A glutamate sits on a helix in the middle of this binding site, its negative charge flanked by methionines and other nonpolar side chains. The target is a bacterial rhodanese domain-containing protein, and the binder is a nanobody, numbered sequentially along its chain.

Target sequence: MATPVMAHDSAKAKEFFEAKMAFTTGPVELERMMKNKEVNVVDVRAAEDYAEGHIPGAVSLPKDQWAGLKGLRKDKVNVLYCYSQVCHLAATAAVQFAGQGYPIMELEGGWRWWKDDGFDVEK

Starting nanobody: QVQLQESGGGLVQAGGSLRLSCKASGITSDLSTMTWYRQAPGKERELVALIYYPSFIFTVDSVKGRFTISRDNVQNTVYLEMNNLKPEDTAVYYCNAGKKGSADDYWGQGTQVTVSS

A model of the two together, with the target as the first chain:
């Protein structure tokens, strides 16, 4: 059965977008937070891709290592990124790590937008 | 064009309390974060607590349960309530404000907190 057109819930939409603003960041803002040492940047891509290039100072935490929580910090906001804007890996990691009490944000655009927009990279 | 003014620092005995204030003035409508940092002599500046607009709050584990960050939207002021202070909390406390999606941030001049044993 189709959901009625009037089923849209404006209060729920507001709540979601407020949370989105609080739990996501972009490359320009992330670069600033990195300079201020506010954040711990966490790369959840495959280790091989991390080795070929990553955001400066990022910790490598590929999916097979998530259970160990290695490199995550409870004294900083952990900013997670994966390959691209449509990669669900970082959001999936965020659900698990936030469930363990870690402060989490997601980098919008992932590695692809960071690199393609010409921000600094590290090997 | 944002100016930040910290106040409320001072000398306090261990176990005591202080309330720091950070008042923002100027063009404040786009501020998305307000953050307290501290820096002890000879140490790197460290994050203490932050608030993301509208209401997400983060406090580092070393002060969790003792320090509370809050905001007064009418006064454009962020507070750091510091309870059960310890000598290790001695530092200059700085306020920082950032705008969502921007490279720009703003710093106060800092306020000294000294906790005697």
């Amino acid at each position: 059965m189709a959901t009625p057109v009037m089923a849209h819930d404006s209060a729920k939409a507001k709540e979601f977008f407020e949370a989105k603003m609080a739990f996501t960041t972009g490359p320009v803002e992330l670069e600033r937070m990195m300079k201020n040492k506010e954040v711990n940047v966490v790369d959840v891509r495959a280790a091989e891709d991390y080795a070929e290039g990553h955001i400066p100072g990022a910790v490598s935490l590929p999916k097979d290592q998530w259970a160990g929580l290695k490199g995550l910090r409870k004294d900083k906001v952990n900013v997670l990124y994966c390959y691209s804007q449509v990669c669900h890996l970082a959001a999936t990691a965020a659900v698990q790590f936030a469930g363990q009490g870690y402060p989490i944000m997601e980098l919008e655009g992932g590695w692809r937008w960071w690199k393609d927009d010409g921000f600094d990279v590290e090997k | 064009q944002v100016q930040l003014q910290e106040s409320g620092g001072g000398l306090v005995q261990a176990g005591g309390s202080l309330r720091l204030s950070c008042k923002a003035s100027g063009i404040t409508s786009d501020l998305s974060t307000m953050t307290w940092y501290r820096q002890a002599p000879g140490k790197e500046r460290e994050l203490v607590a932050l608030i993301y607009y509208p209401s997400f709050i983060f406090t580092v584990d070393s002060v969790k349960g003792r320090f509370t960050i809050s905001r007064d939207n009418v006064q454009n002021t962020v507070y750091l309530e510091m309870n059960n202070l310890k000598p290790e909390d001695t530092a200059v406390y700085y306020c920082n404000a950032g705008k969502k999606g921007s490279a720009d941030d703003y710093w106060g001049q800092g306020t000294q907190v000294t906790v005697s044993s």

All structures and outcomes here are computed by a structural model, so treat them as predictions that nobody has measured.

That glutamate is target E29, and it begins in a salt bridge with binder K100, in CDR3. The binder's CDR2 rests against target E18, F23, D75, P103 and M105, while its framework Y37 hydrogen-bonds to target E38. Each step alters the current lead, the best design so far, and substitutions always refer to the binder.

## Step 1: S32T/F58P/D105Y

S32 in CDR1 grazes target E29, F58 in CDR2 lies against target D75 and P103, and D105 in CDR3 contacts target R32 and hydrogen-bonds to N36. The model says S32T/F58P/D105Y leaves the interface about as strong as before, so the starting design stays.

T32 hydrogen-bonds to target E29 and Y105 to the backbone of target R32, but P58 makes no lasting contact. The gains may offset the lost aromatic ring.

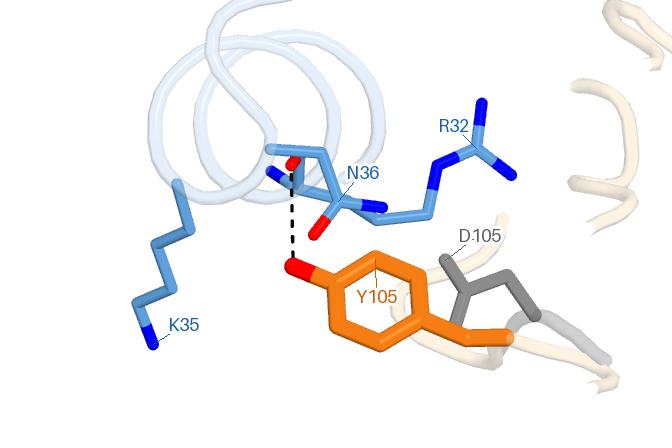
D105Y near target R32, K35 and N36, with the old side chain gray, the new one orange and target residues blue. Only one of the repeated predictions is pictured each time, with dashes for its possible hydrogen bonds; the discussion ignores those that don't recur across predictions.

## Step 2: Y52R/K100R/A103P

Y52 in CDR2 rests on target M105. K100 pairs with target E29 and hydrogen-bonds to the backbone of M21 and T24, while A103 in CDR3 brushes target V28 and R32. The predicted interface is far better than that of the current lead, and all three substitutions are carried forward.

R52 takes over the salt bridge with target E29, hydrogen-bonds to the backbone of M21, A22 and T24, and still contacts M105. R100 holds target M21, and P103 settles against target V28. Arginine's long stem and multiple hydrogen-bond donors plausibly suit a spot mixing nonpolar surface, backbone carbonyls and an acid, though this step cannot divide the credit.

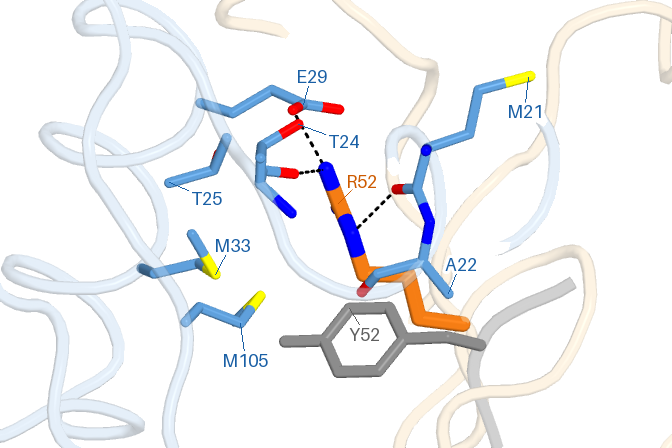
Y52R with target M21, A22, T24, E29 and M105.

## Step 3: R52Y/P54G/R100K

R52 and R100 make the contacts just described, and P54 in CDR2 leans on target E18, M21 and A22. For this variant, the predicted strength of binding shrinks sharply, and the lead is unchanged.

The model cannot place the nanobody reliably. Removing both arginines probably dismantles the polar network, and glycine may also loosen the loop.

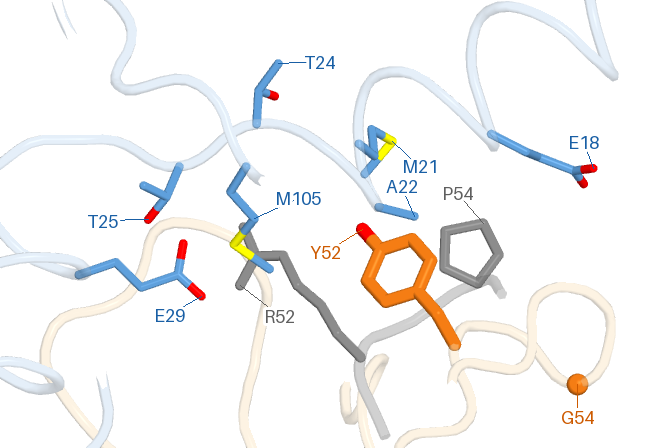
R52Y and P54G with target E18, M21, A22, T24 and E29.

## Step 4: G101Y

G101 in CDR3 hydrogen-bonds through its backbone to target E29. The model says G101Y leaves the interface essentially as good as it was, and the substitution is not kept.

The tyrosine only skims target V28, while R100 gains a bond to the backbone of target T24. There seems to be room for a ring here, but little for it to grip.

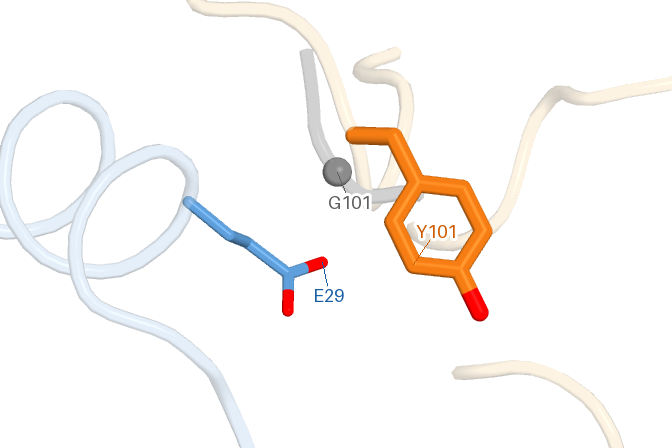
G101Y beside target E29.

## Step 5: T35I/L50I/G98R

T35 in CDR1 hydrogen-bonds to target E38. L50 in CDR2 lightly touches target E38 and V77, and G98 in CDR3 is just within reach of target R32. The modelled interface is far worse than the current lead's, so the variant is dropped.

No dependable binding geometry emerges. An arginine at 98 could crowd and repel target R32, but either isoleucine might also contribute.

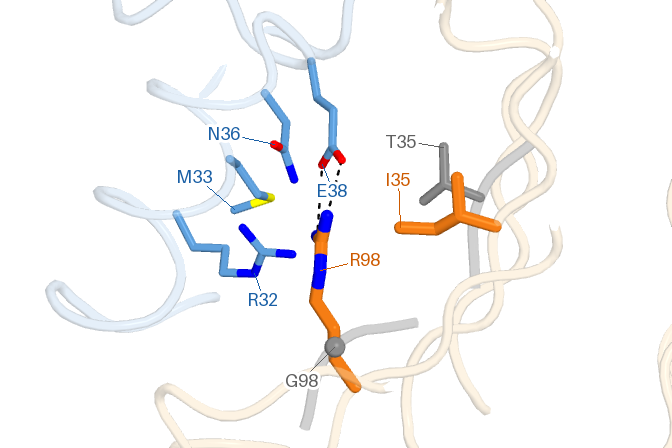
G98R and T35I with target R32, M33, N36 and E38.

## Step 6: F56D/G101L/D105Y

F56 in CDR2 nestles among target A22, F23, V77 and M105. G101 has its backbone bond to target E29, and D105 meets target R32 and N36. Predicted binding weakens greatly, and the lead stands.

D56 retains only target F23, and L101 just reaches target V28. Y105 hydrogen-bonds to target E38, but T35 loses its bond there, and framework E44 loses a salt bridge with target K37. I suspect F56D most: it puts a charge in a hydrophobic patch, and the other two positions have accepted bulky residues in earlier variants.

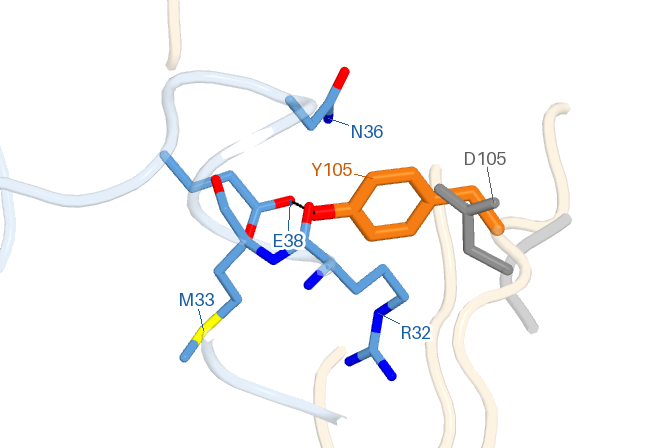
D105Y with target R32, M33, N36 and E38.

## Step 7: R100K

R100 lies along target M21 and hydrogen-bonds to its backbone. The model says R100K weakens the interface, so arginine stays.

The lysine makes only glancing contact with target E29, and binder S102 loses its backbone bond to target R32. Since this lone substitution preserves the charge, arginine's reach and hydrogen-bonding geometry probably matter. Lysine did engage here in the starting design, before R52 claimed target E29.

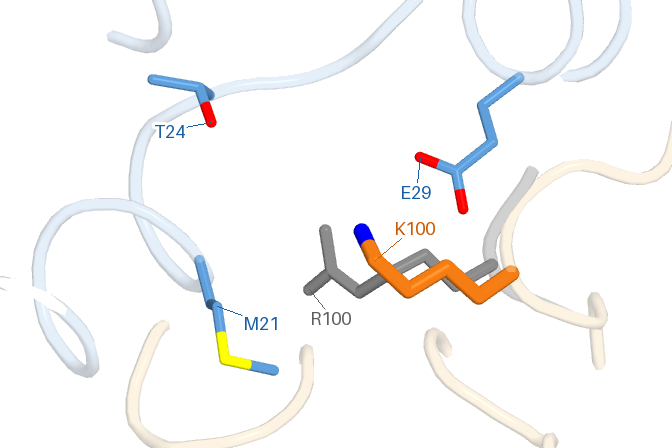
R100K with target M21, T24 and E29.

## Step 8: G98V/R100K/S102G

All three positions are in CDR3: G98 grazes target R32, R100 holds target M21, and the S102 backbone bonds to target R32. The predicted interface falls far below the current lead's, and nothing is kept.

The model finds no convincing placement. R100K alone costs less, so the valine, the added glycine or both probably disturb the loop further.

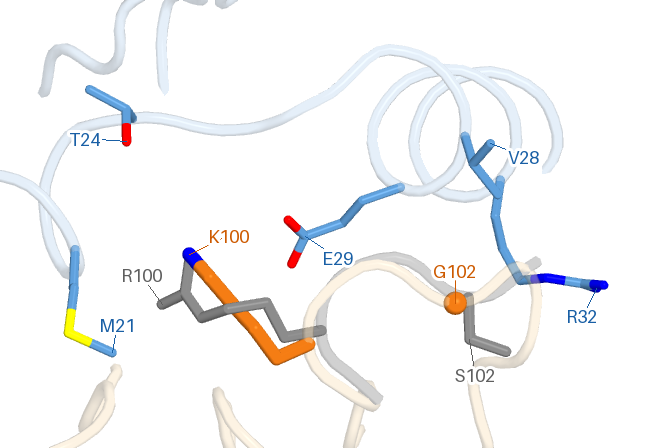
R100K and S102G with target M21, T24, V28, E29 and R32.

## Step 9: R52I/P54F/S55T

In CDR2, R52 links target E29 to the backbone around A22, P54 rests on target E18, M21 and A22, and S55 brushes target A22. Expected binding strength drops steeply, leaving the lead in place.

The complex is too uncertain to read contacts from. Isoleucine cannot supply arginine's salt bridge or side-chain hydrogen bonds, a likely cause, though the bulky F54 could also interfere.

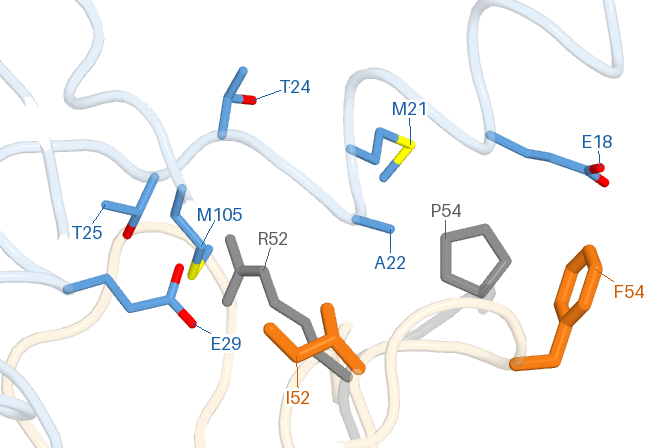
R52I and P54F with target E18, M21, A22, T24 and E29.

## Step 10: T35S/R52E/N96D

T35 bonds to target E38, R52 pairs with target E29, and N96 at the base of CDR3 lightly touches target N36 and E38. The model says T35S/R52E/N96D weakens the interface severely, and it is discarded.

Again there is no trustworthy docked arrangement. Repulsion is a reasonable guess, since E52 would face target E29 and D96 would sit near target E38.

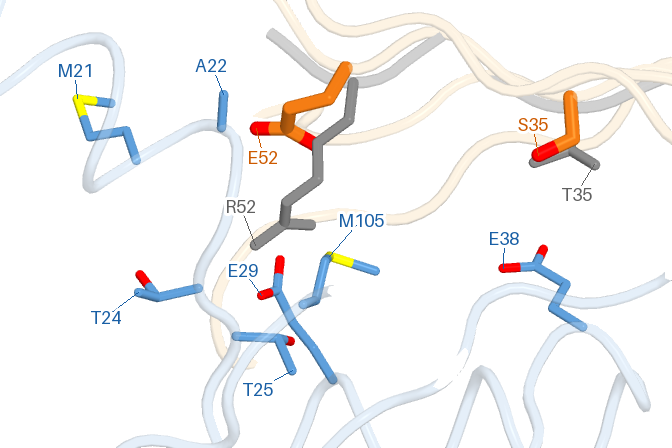
R52E and T35S, overlaid on the earlier design's pose, with target M21, T24, E29 and E38.

## Step 11: S55I/F58Y/K99G

S55 skims target A22, F58 covers target K74 through V77 and P103, and K99 in CDR3 bonds through its backbone to target R32. The computed interface is worse than the current lead's, so the lead holds.

Y58 adds hydrogen bonds to the backbone of target K74 and K76, and G99 keeps the bond to target R32. I55 finds no steady partner, and P54 slips off target M21. These contacts do not clearly explain the decline.

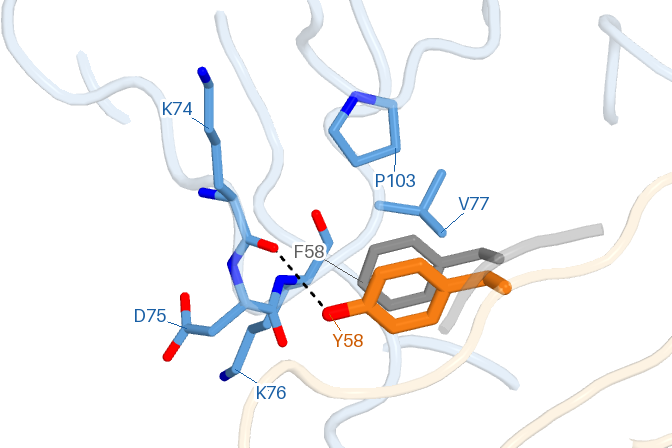
F58Y with target K74, D75, K76, V77 and P103.

## Step 12: T35A/S55I/G101Y

T35 bonds to target E38, S55 grazes target A22, and the G101 backbone bonds to target E29. For this variant, the predicted strength of binding grows, and it becomes the current lead.

I55 now sits against target A19 and F23, and D105 forms a salt bridge with target R32. A35 makes no regular contact, Y101 only brushes target M21 and V28, and Y53 and P54 give up some packing. Extra hydrophobic contact at 55 may help, but the same isoleucine found none in step 11, so its value seems to depend on the accompanying changes.

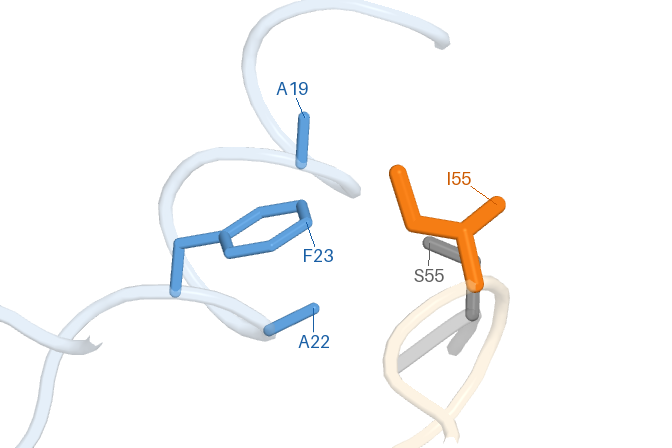
S55I with target A19, A22 and F23.

## Step 13: P54N

P54 now rests only on target E18. The model says P54N strengthens the interface, and the substitution is carried forward.

N54 has no persistent target contact, but its neighbours shift. Y53 settles onto target M21 and A22, and I55 trades target A19 for E18, although D105 loses its salt bridge. Releasing proline's backbone constraint may let CDR2 fit the helix better.

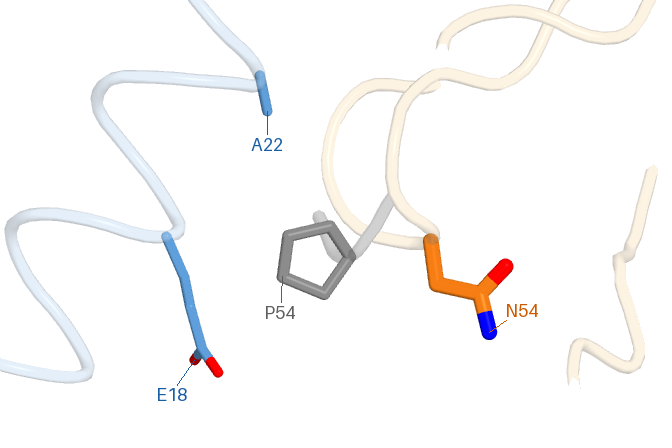
P54N with target E18 and A22.

## Step 14: R52Y/I55S/R100K

R52 retains its network around target E29, and I55 covers target E18, A22 and F23. R100 now contacts target M21 and E29, hydrogen-bonds to M21 and T24, and forms a salt bridge with E108. The predicted interface is far poorer than the current lead's, and these reversions are rejected.

Y52 hydrogen-bonds to target E29 and keeps nonpolar contacts, but lacks the salt bridge and backbone bonds. K100 holds only target M21, S55 scarcely reaches target A22, and F56 comes away from that alanine. Polar and hydrophobic losses probably add up.

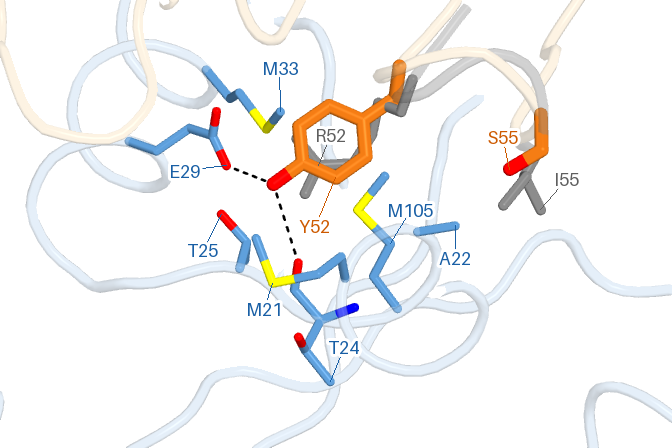
R52Y and I55S with target M21, A22, T24, E29 and M105.

## Step 15: R100F

R100 spans target M21, T24, E29 and E108. With phenylalanine there, modelled binding strength declines, and the lead is retained.

F100 lies against target T25 and G26 instead, and E44 loses its salt bridge with target K37. Nonpolar bulk apparently cannot replace arginine's hydrogen bonds and charge pairing.

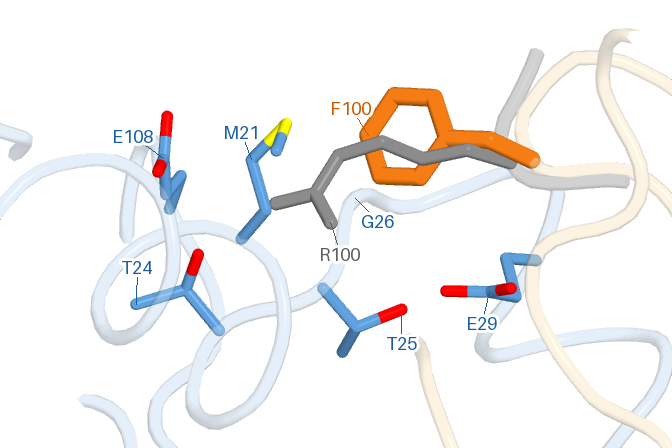
R100F with target M21, T24, T25, G26 and E108.

## Step 16: R100S

The starting point is again R100, bonded to target M21, T24 and E108. The model says R100S weakens the interface, so it is not adopted.

Serine only grazes target E29, and a backbone bond gained between K99 and target R32 does not appear to compensate. The side chain is polar but probably too short to reach arginine's partners.

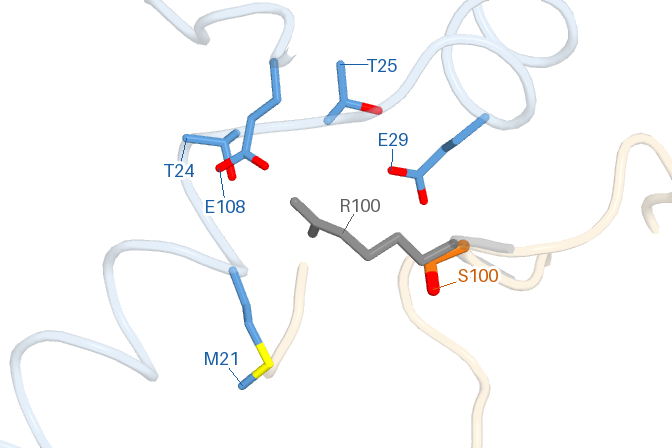
R100S with target M21, T24, E29 and E108.

## What this target wants

The best design overall comes from step 13 and carries T35A/Y52R/P54N/S55I/K100R/G101Y/A103P. It is predicted to bind far better than the start, with a confidently modelled interface.

Final nanobody: QVQLQESGGGLVQAGGSLRLSCKASGITSDLSTMAWYRQAPGKERELVALIRYNIFIFTVDSVKGRFTISRDNVQNTVYLEMNNLKPEDTAVYYCNAGKRYSPDDYWGQGTQVTVSS

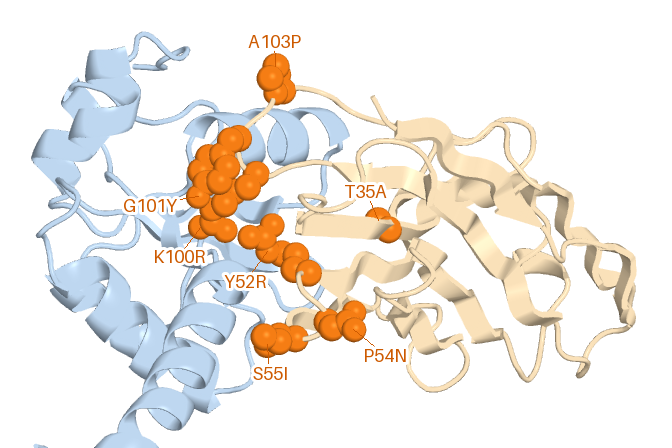
The whole final complex, with the target pale blue, the binder pale orange and side chains that differ from the start as orange spheres.

The predictions favor arginines at binder positions 52 and 100, donating hydrogen bonds to the target backbone between M21 and T24 and pairing with target E29 and E108, respectively. The evidence is cleanest at 100, where lysine, phenylalanine and serine each fall short alone. Every variant that removes R52 fares far worse, though always alongside other substitutions.

Around that core, they favor hydrophobic side chains: binder Y53, I55 and F56 over target M21, A22 and F23, binder F58 near target V77 and P103, and binder P103 against target V28. Asparagine is preferred to proline at 54, even without a contact of its own. At the edges, binder Y37, E44 and D105 supply polar partners for target E38, K37 and N36.

The predictions argue against acids facing target E29 or E38, a charge at binder position 56, and large side chains replacing binder G98, although each of those warnings rests on combined substitutions.